The target was long neurotoxin LNTX1 from Ophiophagus hannah.

Target sequence: TKCYKTGERIISETCPPGQDLCYMKTWCDVFCGSRGRVIELGCTATCPTVKPHEQITCCSTDNCNPHPKMKQR

Starting minibinder: QLNLPEKEIEFKLSEKEIEEQKRILEIIAKALGEEIYRHGDITYMFIPIGNYLIEIVINEKKKTLVFYIYKLN

Predicted starting complex, target first:
Amino acid sequence: TKCYKTGERIISETCPPGQDLCYMKTWCDVFCGSRGRVIELGCTATCPTVKPHEQITCCSTDNCNPHPKMKQR
Amino acid sequence: QLNLPEKEIEFKLSEKEIEEQKRILEIIAKALGEEIYRHGDITYMFIPIGNYLIEIVINEKKKTLVFYIYKLN
């Protein structure tokens, strides 16, 4: 499975064996108003449980987790 | 689709310049109605202009400011 992964650039990478899901995790800390939301993209084996202030979506098709500003058509 | 940027322009900055550029990015984002995002030591935003998307990336660890220019189809 290929997923988008956050780094200096957001690029599509082949997931390690055993990590067949893509995820997008977002959260907003105390700096969100001035420094923006935190967005993490990557591969995972199982969709993790997140903390109350975090949101996550998981999906199982190639590149299904684009950054909101990079949405593919 | 954001595969590879058509153009990349990188500046190496001092610690003081990095902090100044982060403040400037906040001003630009507010003026354009765009959102700033974070991941680790990375602060970034996207500016859509016609058929191009400009990604502005500040890397606090590397002390760089990079402009990635993507051509949208």

All structures here were computed, and every effect on binding was a model's judgment of the predicted interface, with nothing measured.

The first mutant was K22L/H39F. Binder K22, on the helix, sat near the like charge of target R35, while H39, on strand 2, hydrogen-bonded to target T6 and rested against T6 and E40. The mutant ranked about level with the start, which remained the incumbent. L22 only grazed R35, and F39 lay against target T6, G7 and E40. Relief of repulsion may have offset the lost hydrogen bond.

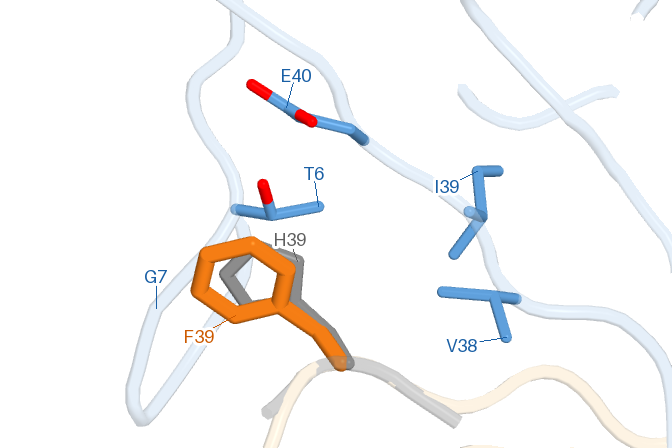
H39F beside target T6, G7, I39 and E40, with the old side chain gray, the new one orange and the target's residues blue. These views use one predicted model apiece and draw its polar contacts as dashes; a bond that most other predictions lack is treated as absent in the text.

In R38H/Y44S, both swaps replaced well-connected residues. Binder R38 formed a salt bridge with target D29, hydrogen-bonded to the backbone of R35 and G36, and paired its own backbone with target R37 and I39. Binder Y44, on strand 3, hydrogen-bonded to target H67. The modelled interaction got weaker. The binder could not be placed reliably, so the loss could not be traced to either shorter side chain.

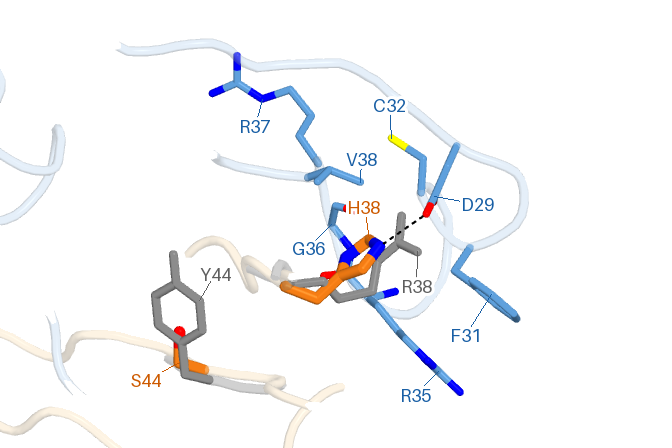
R38H/Y44S, with target D29, F31, R35 and G36.

I18L/V66T changed a helix residue with no lasting target contact and a strand 5 valine that brushed target E8. It was computed to be neutral, and the incumbent stayed. L18 and T66 were as peripheral as their predecessors, which probably explained the indifference.

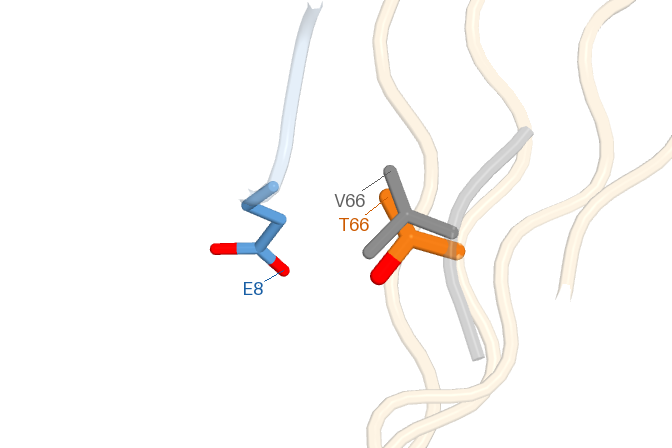
V66T next to target E8.

Next came E55S/N59K/T64H, on strands 4 and 5, where each original residue just skimmed target E8. This mutant ranked worse and was dropped. No dependable binding arrangement emerged, and such faint original contacts offered no explanation.

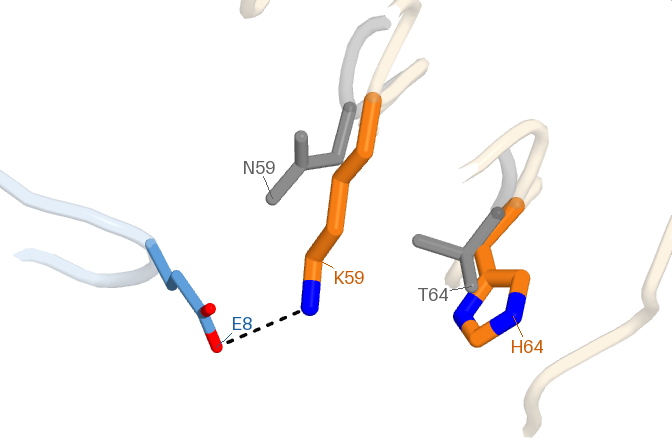
N59K/T64H near target E8.

K22L/I36P/Y70E removed the lysine near target R35, a loop isoleucine lying against target R35 and G36, and a strand 5 tyrosine hydrogen-bonded to target R9. The combination was predicted to stabilize the complex and became the incumbent. L22 now leaned on R35, P36 kept both loop contacts, and E70 formed a salt bridge with R9. Binder E35 and Y37 also gained hydrogen bonds to target R37. Better charge matching plausibly suited these arginines, and proline may have steadied the loop, but the credit belonged to the set.

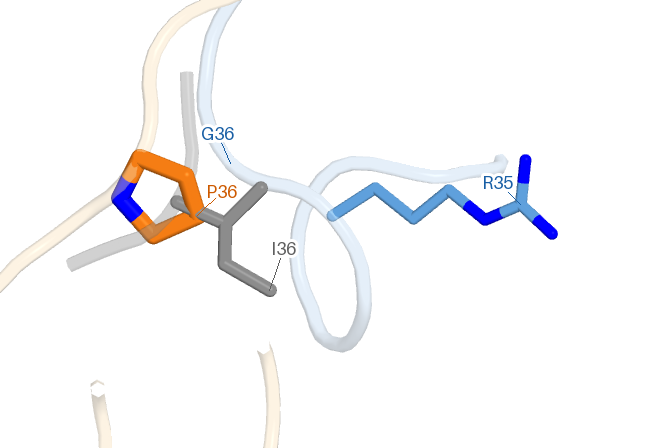
I36P against target R35 and G36.

P5Y/Y37H paired a loop proline that had no regular partner with binder Y37, which hydrogen-bonded to target R37 and nestled against R37, I39, H67 and P68. It was computed to be strongly unfavorable. The model settled on no trustworthy pose. A smaller, polar histidine may have suited that patch poorly, though losing the proline could also have mattered.

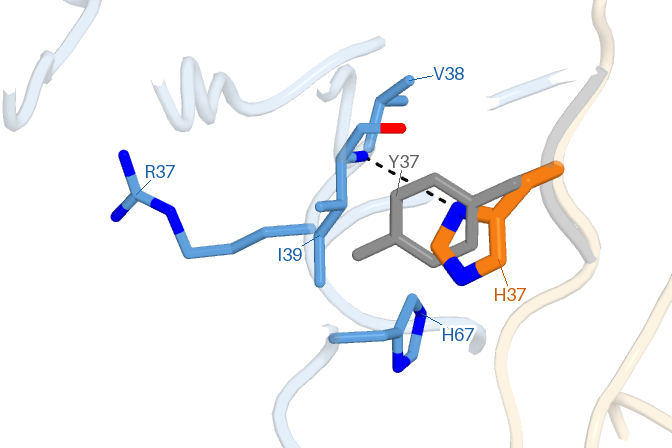
Y37H with target R37, V38, I39 and H67, the old binder laid onto the new pose.

L4N/P36I/E70Y changed an unengaged loop leucine and reverted both P36, which touched target R35 and G36, and E70, which bridged to target R9. The modelled interaction weakened, so the incumbent held. I36 touched only R35, while N4 and Y70 scarcely reached R9. The recently gained hydrogen bonds to target R37 also vanished, suggesting that the proline, the glutamate or both had been useful.

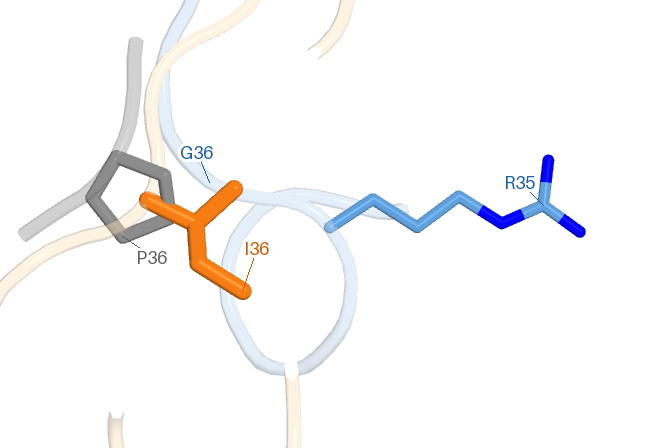
P36I beside target R35 and G36.

N3E/N73L altered the binder's ends, where N3 had no consistent contact and N73 grazed target Q72. The ranking hardly moved, and neither swap was kept. Neither new residue engaged the target steadily, so their chemistry probably counted for little.

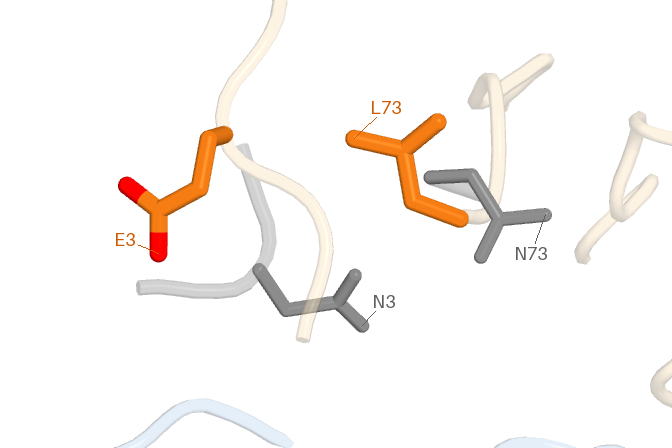
N3E/N73L, the old binder laid onto the new pose, with no target residue close enough to draw.

P36L/R38S replaced the proline beside target R35 and G36 and the arginine paired with target D29. It was predicted to destabilize the complex. S38 preserved the backbone pairing but lost the salt bridge, L36 touched only R35, and binder E35 lost its hydrogen bond to target R37. Either the small serine or a looser loop could have been responsible.

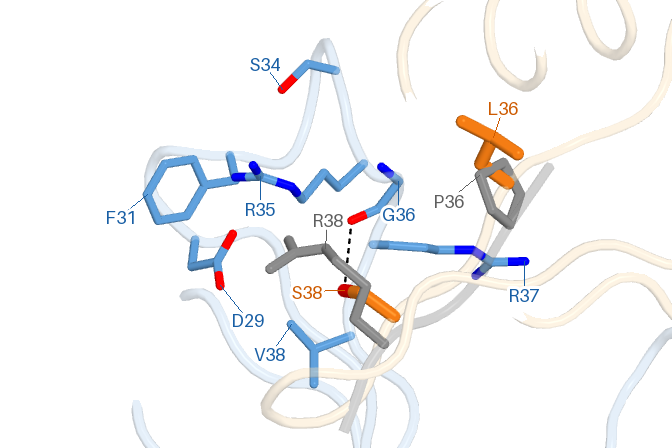
P36L/R38S among target D29, R35, G36 and R37.

N3W/R38I changed the same D29-bound arginine, along with the idle binder N3. Predicted binding was essentially unchanged, and the incumbent remained. W3 found no steady partner. I38 gave up the salt bridge but still lay against target R35 and paired with the target's strand, while binder E19 picked up a bridge to R35. The D29 bridge thus looked dispensable here, perhaps because isoleucine packs well and favors strands.

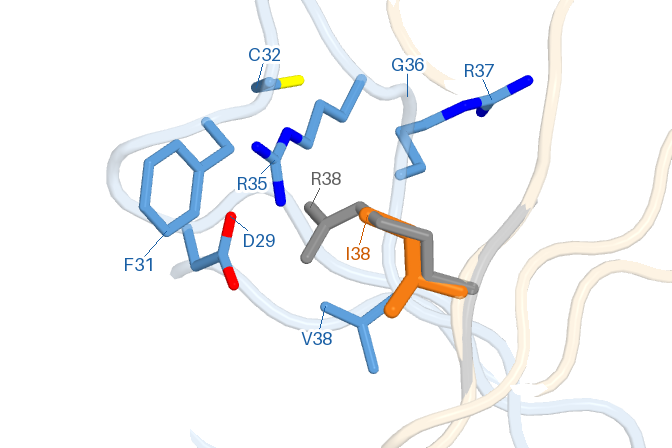
R38I among target D29, F31, R35 and V38.

In P5N/E55W, the proline had no stable contact, while binder E55 by now lay against target R9 and formed a salt bridge with it. The mutant ranked far worse. N5 stayed unengaged, and W55 covered target R9 and I10 without offering a countercharge. Binder E35 again lost its hydrogen bond to target R37. Bulk may have been a poor substitute for charge, although the proline swap could have contributed.

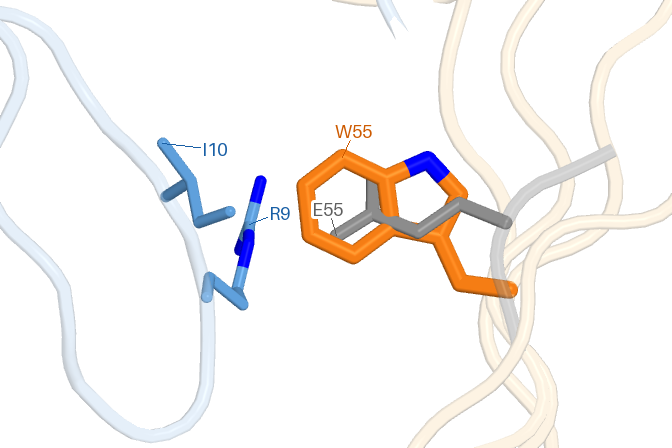
E55W with target R9 and I10.

Q21Y/E70Y put tyrosines in place of a helix glutamine with no steady contact and the glutamate bridging to target R9. It was computed to be unfavorable. Y21 found no partner, and Y70 offered R9 a neutral hydrogen bond. Restoring this tyrosine had now accompanied a decline twice, pointing to a preference for an acid at binder position 70.

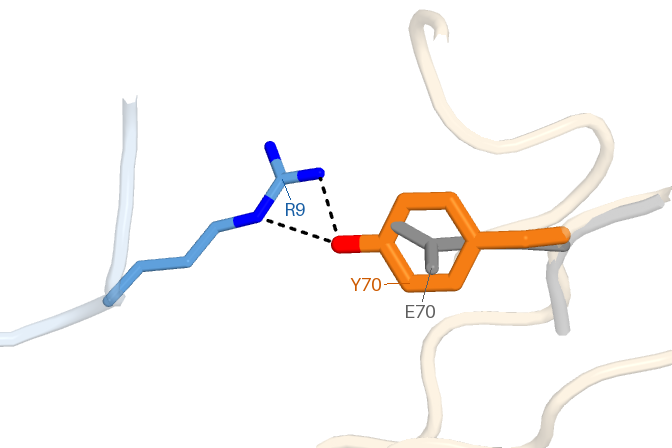
E70Y facing target R9.

H39F/L72Q changed the histidine that touched target T6 and E40 and hydrogen-bonded to the backbone of target I39, plus a tail leucine resting on target Q72. The modelled interaction got stronger, making this the incumbent. F39 sat against target T6 and G7, while binder Q72 only brushed target M70 and R73. These contacts did not explain the gain.

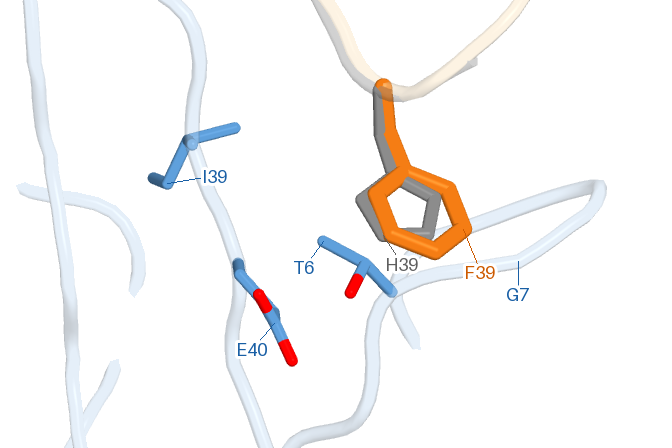
H39F with target T6, G7, I39 and E40.

E55L/V57Y/Y68E reworked strands 4 and 5, where E55 bridged to target R9, Y68 leaned on it, and V57 skimmed target E8. The mutant ranked alongside the incumbent and was not adopted. L55 lost contact, but Y57 now lay against R9 and E68 supplied a salt bridge. Apparently R9 could accept its acid and its aromatic neighbor from different positions.

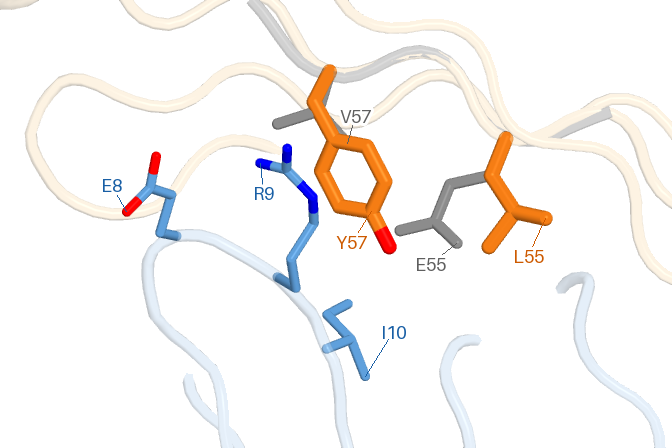
E55L/V57Y near target E8, R9 and I10.

Y37F/R38A/F39T ran along binder strand 2. Y37 hydrogen-bonded to target R37, R38 bridged to target D29, and F39 covered target T6 and G7. The swaps were predicted to destabilize the complex severely. F37 touched target I10, I39 and H67 without the hydrogen bond, A38 kept only its backbone pairing, and T39 touched T6 and bonded to the I39 backbone. Binder E35 also lost its salt bridge to target R37. Trimming adjacent side chains together probably left the paired strands with too little support.

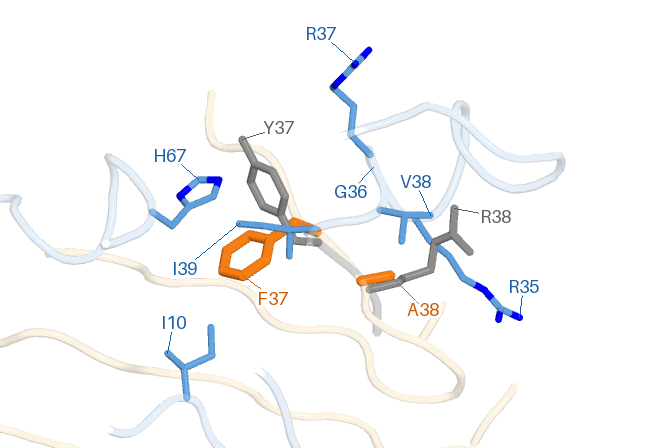
Y37F/R38A with target I10, R35, R37, I39 and H67.

Y37V/F39H replaced the tyrosine lying against target R37, I39 and H67 and the phenylalanine over target T6 and G7. This pair was computed to be favorable and took over as incumbent. V37 retained the I39 and H67 contacts, and H39 regained target E40 and its hydrogen bond to the I39 backbone. Farther off, binder L53, E70 and Q72 engaged the target's tail. A compact, strand-favoring valine beside a hydrogen-bonding histidine may have fitted better, though neither swap was tested alone.

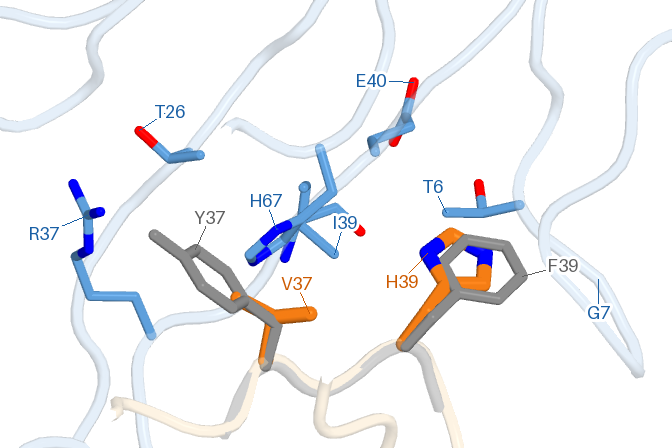
Y37V/F39H with target T6, I39, E40 and H67.

L22Y/Q72L changed the helix leucine, now only grazing target R35, and the binder glutamine that touched target K71 and hydrogen-bonded to its backbone. The modelled interaction became much weaker. Y22 rested on R35, and L72 made a backbone hydrogen bond to target Q72, while binder E26 and E35 lost contacts with target S34 and R37, respectively. The larger ring may have disturbed that region, or the glutamine's polar contact may have been missed.

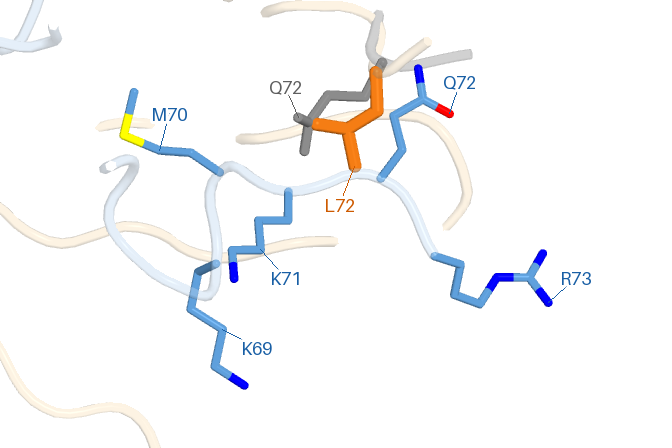
Q72L beside target K69, M70, K71, Q72 and R73.

E6W/R38D/Y68Q removed two partners of target R9, the salt-bridging E6 and the adjacent ring of Y68, and reversed the charge facing target D29. It ranked much worse and was discarded. With no reliable pose, new contacts could not be read. Repulsion between binder D38 and target D29 was a plausible cause, as was the loss of partners for R9.

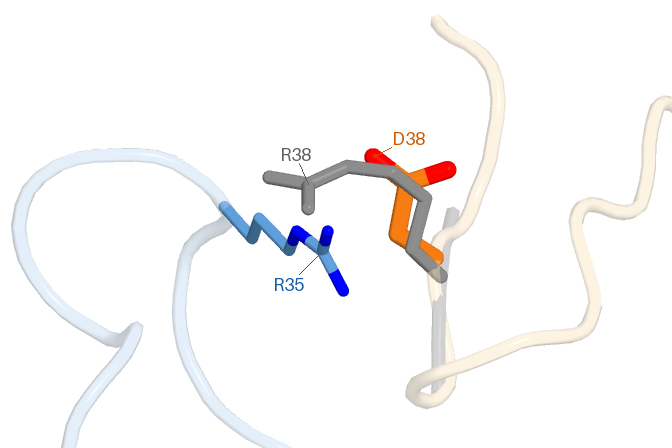
R38D near target R35, the old binder laid onto the new pose.

The best design overall was therefore the incumbent left by Y37V/F39H. It differed from the start by K22L/I36P/Y37V/Y70E/L72Q and ranked far better, with moderate confidence in its predicted interface.

Final sequence: QLNLPEKEIEFKLSEKEIEEQLRILEIIAKALGEEPVRHGDITYMFIPIGNYLIEIVINEKKKTLVFYIEKQN

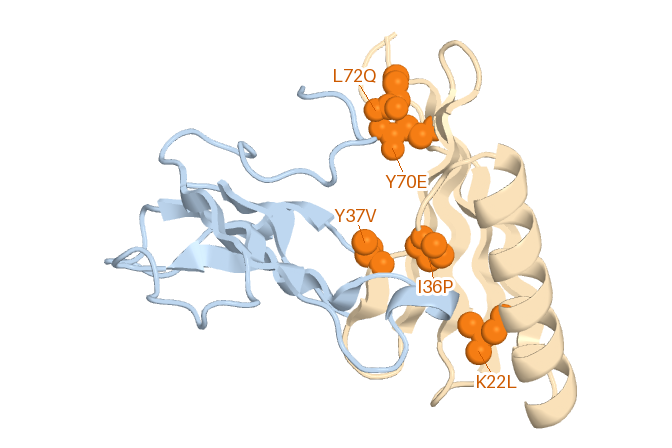
The final complex, with the target pale blue, the binder pale orange and side chains that differ from the start as orange spheres.

Taken together, the predictions favored a binder whose strand 2 paired with the backbone of target R37 and I39. At binder position 38, arginine added a bridge to target D29 and isoleucine was tolerated, whereas mutants carrying histidine, serine, alanine or aspartate all fell back. The preferred neighbors were proline at 36, valine or tyrosine at 37 against target I39 and H67, and histidine or phenylalanine at 39 against target T6. Binder Y44 and F46 extended the packing over target I10.

Around that core, the predictions favored acids facing the toxin's basic residues: binder E6 and E55 at target R9, with an aromatic ring alongside, E34 at target K69, E35 at target R37, E60 at target R35, and E70 at target R9 or R73. Leucine at binder 22 and glutamine at binder 72 also belonged to the better designs. Because swaps always came in groups, these preferences remained inferences, but they argued against thinning out strand 2, placing an acid opposite target D29, or taking an acid from target R9 without supplying another.